User: The target is a MORN repeat variant family protein from Nocardiopsis.

Target sequence: MKRVNEEELEYDYDAYGAALLDGEPFTGEAIEILGGAVVGLTTFVGGMEDGPQVEWYGSGQIRSEGQVSRVAGAIGVWSEWNESGQLVERKEFNEKGKLISLRQWDGNGVLIKGNSYDPKNGTADLWSCGRQGSR

Starting minibinder sequence: MPRYVIIAYLEDAETGERIELTLEEVLEIAASRGDEEAVKRIKFYVENTLPGPLRIRIPETPLRYAVEIIPVE

Predicted starting complex, target first:
């Protein structure tokens, strides 16, 4: 599995924004380095984001982890932790990239926000739970 | 009629802290810094409604431009 600094990648906007390494569609892992620390990892297949994505704080503590599909975007379980290593957010996406649940905790394990969404009946609640104050 | 929400922010890659912005504000910051590649990538991502989150490191800073398109219907 090839691993490169993300700064080595170029993008081909005539081919859906495919990531290129030395002119060829990249398959492998691209890492983001800040001050000698790896703070990001993105997996590519054939130039498209596909597979695991991970972020870390500068300290090395995992910050977020999830998976993308080149066709659907985010899929499955996405988790976020604070710098103390405590789970603070969990999202669940179905196979078509639709958000179907969101949970947030205060870092002491106390649920402070929890919503479930039914893709069949719409997503009217997604908005107000985690994102309205952060616009 | 398809619906989506566009969420944009700057994010500190070291600390995880976020500054919520409009899409236009993120584009203005990238343009003011002369980051033509970031402007292209953000515009391409939004214009084509690409799936998944977009995060782009801002050179010589700990910051990232972040744009997410979240389908709501």
């Amino acid at each position: 599995m090839k691993r490169v600094n993300e700064e080595e990648l170029e993008y081909d906007y005539d081919a859906y924004g495919a990531a290129l390494l030395d002119g060829e569609p990249f398959t492998g892992e691209a890492i983001e380095i800040l001050g000698g620390a790896v703070v990001g990892l993105t997996t590519f297949v054939g130039g498209m984001e596909d597979g695991p994505q991970v972020e870390w704080y500068g300290s090395g503590q995992i910050r977020s982890e999830g998976q993308v599909s080149r066709v659907a975007g985010a899929i499955g379980v996405w988790s976020e932790w604070n710098e103390s290593g405590q789970l603070v957010e969990r999202k669940e996406f179905n196979e078509k990239g639709k958000l179907i649940s969101l949970r947030q905790w205060d870092g002491n394990g106390v649920l402070i926000k929890g919503n479930s969404y039914d893709p069949k009946n719409g997503t009217a609640d997604l908005w107000s739970c985690g994102r309205q104050g952060s616009r | 009629m398809p619906r989506y929400v566009i969420i944009a922010y700057l994010e500190d890659a070291e600390t995880g802290e976020r500054i919520e912005l409009t899409l236009e504000e993120v584009l203005e910051i990238a343009a003011s810094r002369g980051d033509e590649e970031a402007v292209k990538r953000i515009k391409f991502y939004v214009e084509n409604t690409l799936p998944g989150p977009l995060r782009i490191r801002i050179p010589e800073t700990p910051l990232r431009y972040a744009v997410e398109i979240i389908p709501v219907e």

Advisor: Every structure and binding outcome discussed here comes from computational prediction rather than measurement.

User: What does swapping the binder's P to R at position 71 do?

Advisor: The predicted effect is strongly positive. In the binder's fourth strand, P71 only grazes target K98. R71 rests against target G97 and K98, hydrogen bonds to the backbone of K96, and pairs its own backbone with that of L99. Proline has no backbone NH, so replacing it plausibly helps this strand pair with the target. Elsewhere, binder R18 and E25 gain salt bridges to target E80 and R131, respectively, while binder E73 loses a backbone hydrogen bond to target K98. This mutant becomes the best design so far.

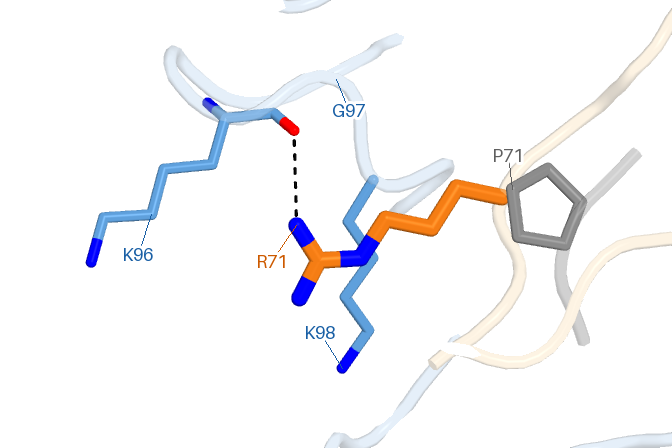
P to R at position 71, with the old side chain in gray, the new one in orange, and target K96, G97 and K98 in blue. These views use one predicted model apiece and draw its polar contacts as dashes; the text follows the consensus of the predictions, so the two can differ.

User: With R71 kept, what about A to E at position 13?

Advisor: This mutant is expected to be a much weaker binder, so A13 stays. The small loop alanine lightly brushes the target around E32, L34 and V39. Glutamate makes a backbone hydrogen bond to target R63 but puts negative charge beside target E32. Binder E11 stops packing against R63, and binder E14 and G16 lose their backbone hydrogen bonds to target G58 and R63. Repulsion and added bulk probably unsettle the loop.

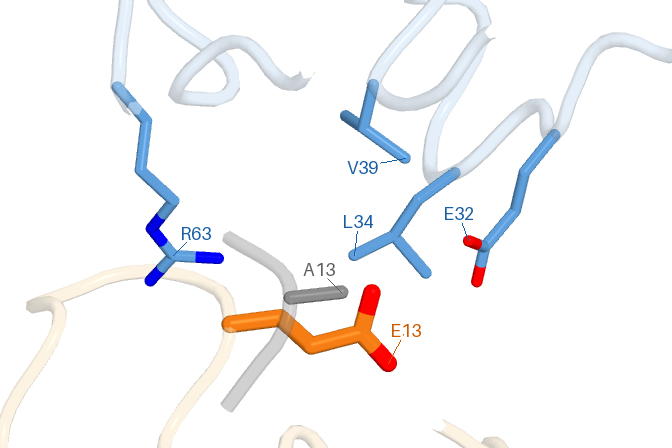
A to E at position 13, with target E32, L34, V39 and R63.

User: And E to A at position 14?

Advisor: The prediction is essentially unchanged, and the swap is not kept. Either residue at this loop position hydrogen bonds to target G58, backbone to backbone, which may be why trimming the side chain matters so little.

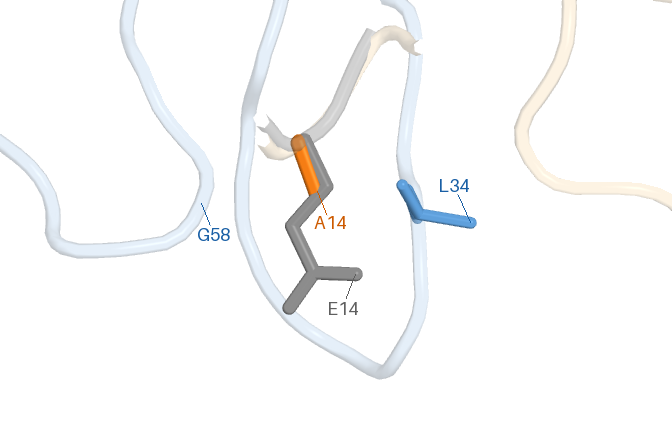
E to A at position 14, with target L34 and G58.

User: How does N to V at position 48 fare?

Advisor: It comes out about level with the best design so far, which keeps N48. Neither residue, in the binder's second helix, holds a lasting contact with the target. The binder does shift, losing the salt bridge from its E25 to target R131 and the packing of its P51 against target R70, at no evident net cost.

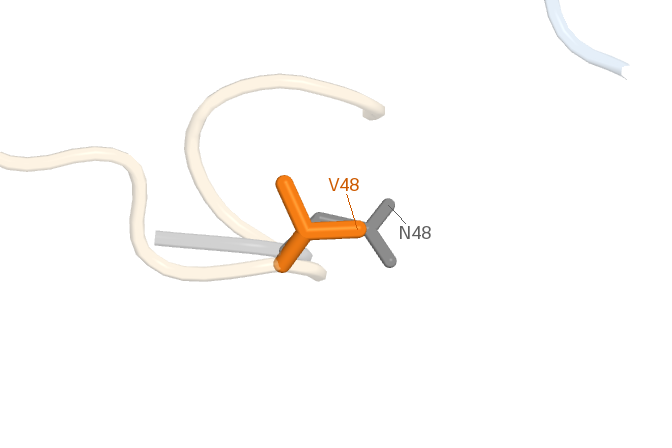
N to V at position 48, with no target residue near enough to show.

User: What if K to R at position 40 is combined with T to R at position 49?

Advisor: The predicted effect is neutral, so the pair is set aside. In the second helix, R40 lies against target Y13 as lysine does, and both have long side chains suited to an aromatic face. Binder loop position 49 makes no consistent contact with either residue. The salt bridge from binder E25 to target R131 drops out here too.

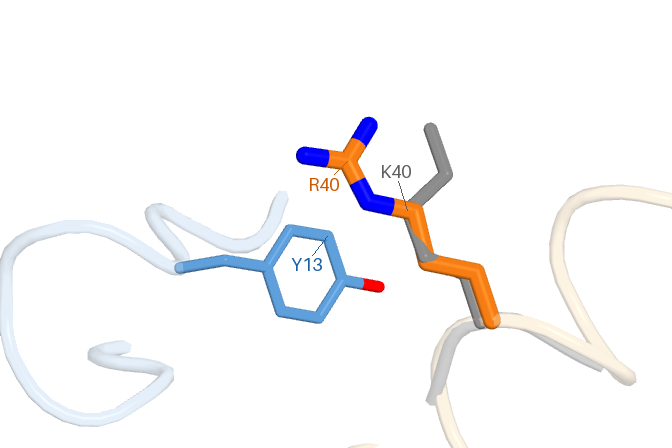
K to R at position 40, with target Y13.

User: What happens with E to Y at position 11?

Advisor: This swap is predicted to destabilize the complex greatly and is dropped. Binder E11, in the first strand, packs against target R63 and forms a salt bridge with it, despite the nearby negative charge of target E55. Tyrosine keeps the packing but cannot pair charges. Binder E14 also trades its backbone bond with target G58 for contact with L34, binder R57 stops packing against target E32, and binder E25 loses its salt bridge. The charge pair with R63 seems to help hold this region in place.

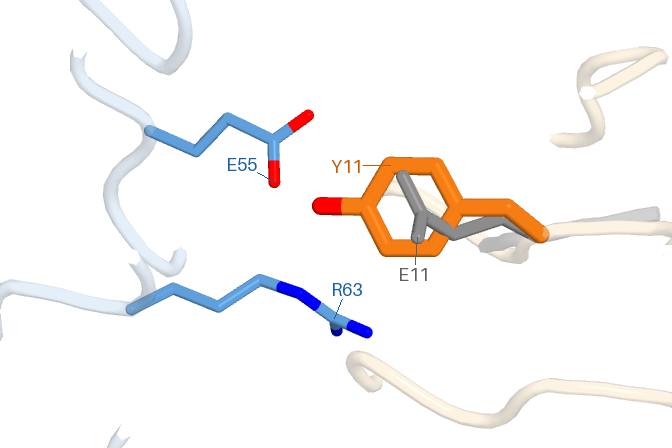
E to Y at position 11, with target E55 and R63.

User: What about T to R at position 49 together with P to G at position 51?

Advisor: This mutant comes out ahead in the prediction and becomes the best design so far, adding both swaps to R71. Binder R49 still has no stable partner on the target. In the same loop, P51 rests on target R70 and G73, whereas G51 only skims target E49, V68, G73 and A74. The gains appear next door, where binder G52 and P53 form backbone hydrogen bonds to target E49 and Q53, respectively. Glycine's flexibility may let the loop settle into these bonds, but neither swap is tested alone, so the credit belongs to the pair.

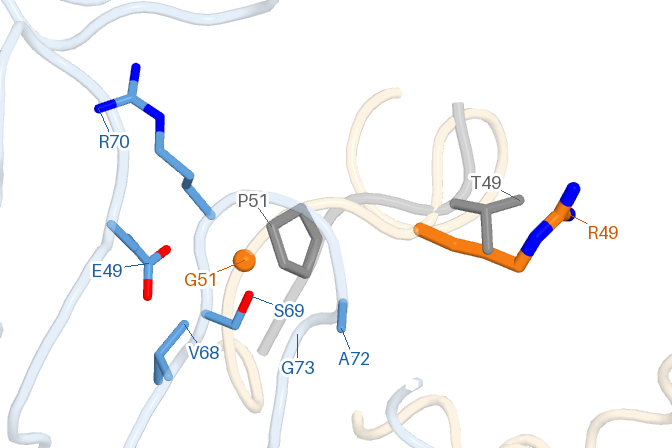
P to G at position 51 and T to R at position 49, with target E49, V68, R70 and G73.

User: On that background, what does G to Q at position 16 do?

Advisor: It is expected to hurt badly, so G16 remains. This glycine in the second strand makes a backbone hydrogen bond to target R63. Glutamine packs against target Y57 and R63 and also hydrogen bonds to R63. However, binder E11 loses its packing on R63, binder E14 exchanges its bond to target G58 for contact with L34, and binder P53 loses its bond to target Q53. Making room for a side chain here probably costs more than the new contacts return.

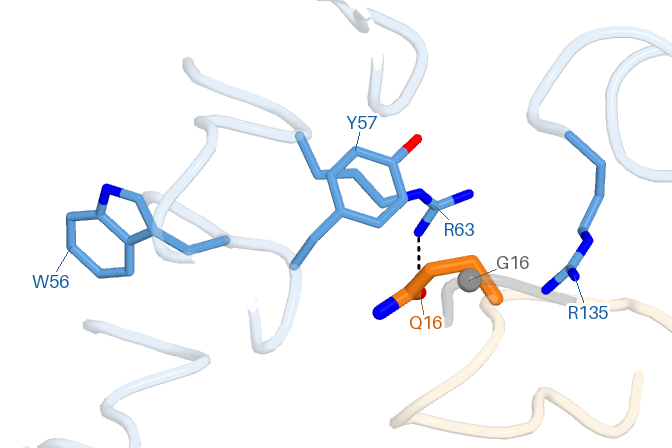
G to Q at position 16, with target W56, Y57, R63 and R135.

User: And R to L at position 57?

Advisor: The mutant falls far behind in the prediction and is discarded. From the third strand, binder R57 lies against target E32 and L34, forms a salt bridge with E32 and hydrogen bonds to the backbone of I33. With leucine the binder docks differently, and L57 instead meets target Y13 through packing and a backbone hydrogen bond. Leucine's side chain cannot replace those polar contacts, which suggests they help set the binder's orientation.

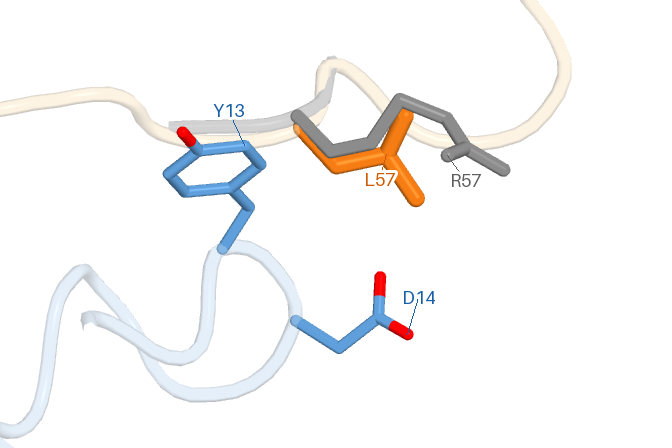
R to L at position 57, with the old binder overlaid on the new pose beside target Y13 and D14.

User: How about R to Q at position 64?

Advisor: The predicted effect is strongly negative, and R64 is retained. This fourth-strand arginine forms salt bridges with target E32 and E55 and hydrogen bonds to the backbone of V39, although target R63 is close. The shorter, neutral glutamine hardly reaches E55 and R63. Binder P62 loses its packing on target L34, which binder E14 now contacts, and backbone bonding to target R63 moves from binder G16 to D12 and A13. This acidic patch appears to need a long, positive side chain.

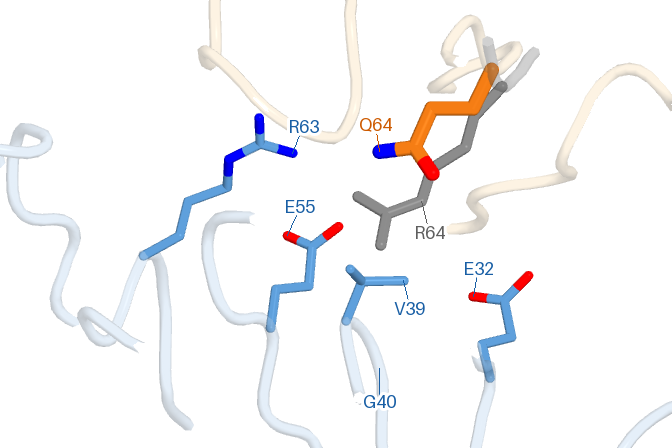
R to Q at position 64, with target E32, V39, G40, E55 and R63.

User: What does E to P at position 20 do?

Advisor: It is expected neither to help nor to hurt, and is not adopted. Binder E20, in the second strand, touches target G130 and R131 and hydrogen bonds to the R131 backbone. Proline gives up these contacts, suggesting that this target loop contributes little.

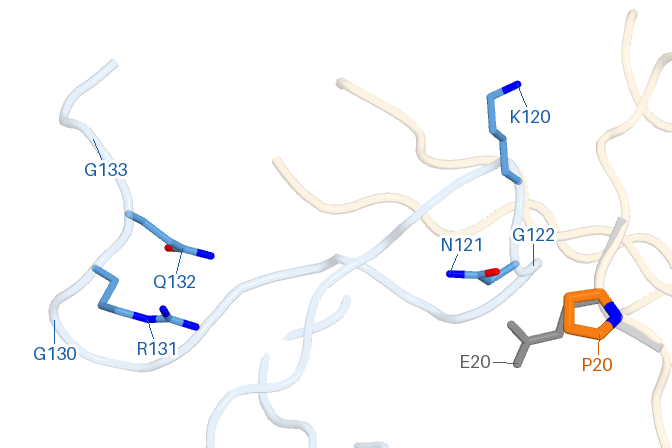
E to P at position 20, with target residues including G130, R131 and Q132.

User: What about L to P at position 50 plus G to H at position 52?

Advisor: The pair comes out roughly even with the best design so far, which stands. Binder loop position 50 makes only glancing contact either way. H52 replaces glycine's backbone bond to target E49 with packing on target V68, R70 and G73 and hydrogen bonds to the S69 and R70 backbones. Binder Y45 and R49 gain bonds to target E49 and Y16, while binder P53 loses its bond to target Q53 and binder R55 its packing on target E55. The gains and losses may simply cancel.

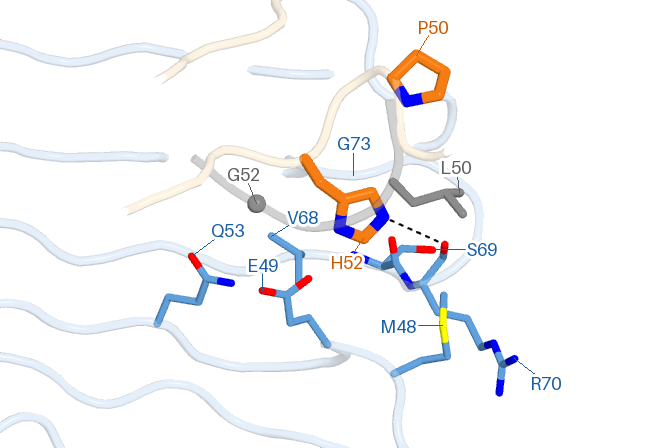
G to H at position 52 and L to P at position 50, with target residues including E49, V68, S69, R70 and G73.

User: And E to N at position 73?

Advisor: No real change is predicted, so E73 stays. The binder's terminal residue only brushes target K98 in either form, so its charge seems unimportant.

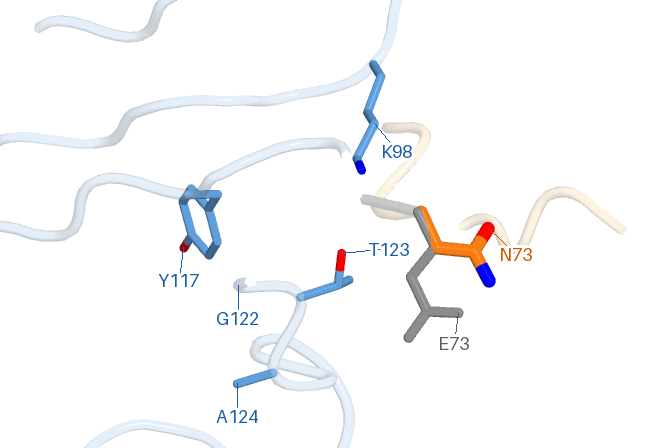
E to N at position 73, with target residues including K98 and Y117.

User: How does F to M at position 44 compare?

Advisor: This mutant is expected to bind about equally well and is not carried forward. In the second helix, binder F44 sits against target Y13, Y16 and G17. Methionine keeps both tyrosine contacts but loses G17, while binder L50 picks up packing on target M48. A flexible hydrophobic side chain can apparently stand in for the ring.

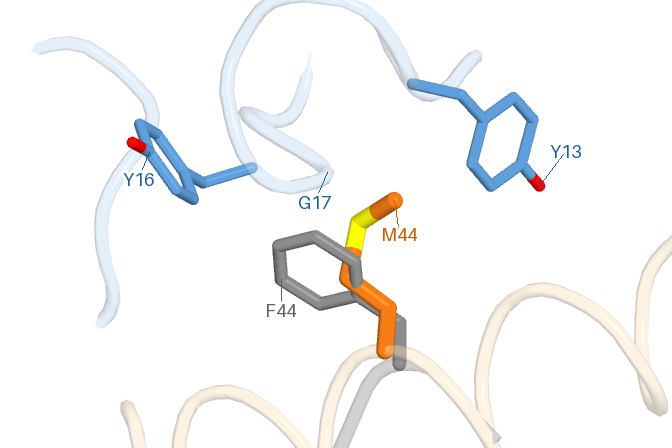
F to M at position 44, with target Y13, Y16 and G17.

User: What about V to I at position 5?

Advisor: The predicted effect is negligible, and V5 remains. The swap is a conservative one in the first strand, and neither residue engages the target consistently.

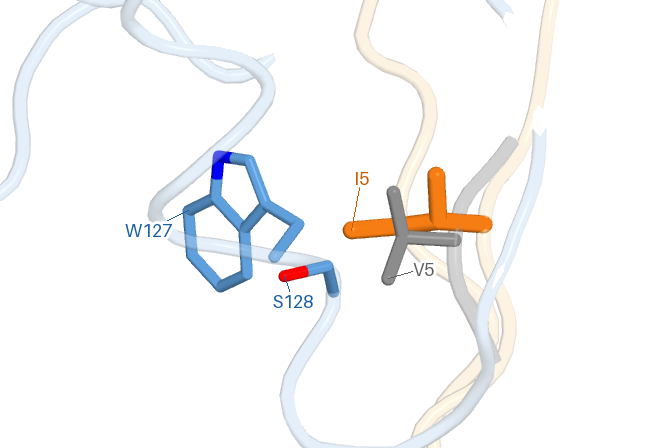
V to I at position 5, with target W127 and S128.

User: What happens with E to D at position 20 and E to Q at position 73?

Advisor: The mutant roughly ties in the prediction, so neither swap is kept. The shorter binder D20 loses the contacts with target G130 and R131, and binder Q73 stays at the fringe of target K98. This agrees with the tolerance seen earlier at both positions.

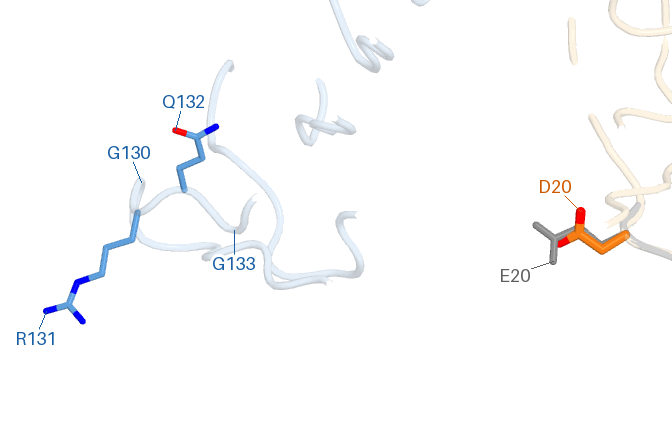
E to D at position 20, with target G130, R131, Q132 and G133.

User: Which design is best overall?

Advisor: It carries T to R at position 49, P to G at position 51 and P to R at position 71. It is expected to be a much stronger binder than the starting design, and its interface is predicted with confidence.

Final sequence: MPRYVIIAYLEDAETGERIELTLEEVLEIAASRGDEEAVKRIKFYVENRLGGPLRIRIPETPLRYAVEIIRVE

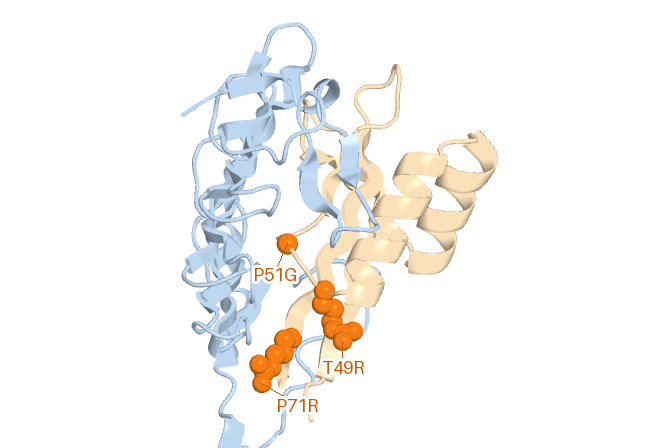
The whole final complex, with the target in pale blue, the binder in pale orange, and side chains that differ from the start as orange spheres.

User: What does this target want from a binder?

Advisor: The predictions favor matched charges: arginine at binder position 57 for target E32, arginine at 64 for target E32 and E55, and glutamate at 11 for target R63. They also favor backbone hydrogen bonding, with arginine rather than proline at binder position 71 along target K96 to L99, and R49 together with G51 in the binder loop that reaches target E49 and Q53.

Against the target's Y13 and Y16 patch, binder position 44 accepts hydrophobic phenylalanine or methionine, and position 40 accepts lysine or arginine. Binder positions 5, 14, 20, 48 and 73 tolerate the swaps tried.

The predictions argue against removing the central salt bridges or enlarging binder A13 and G16, including placing an acid at 13 beside target E32. Small residues there seem to preserve the loop's fit against target G58 and R63.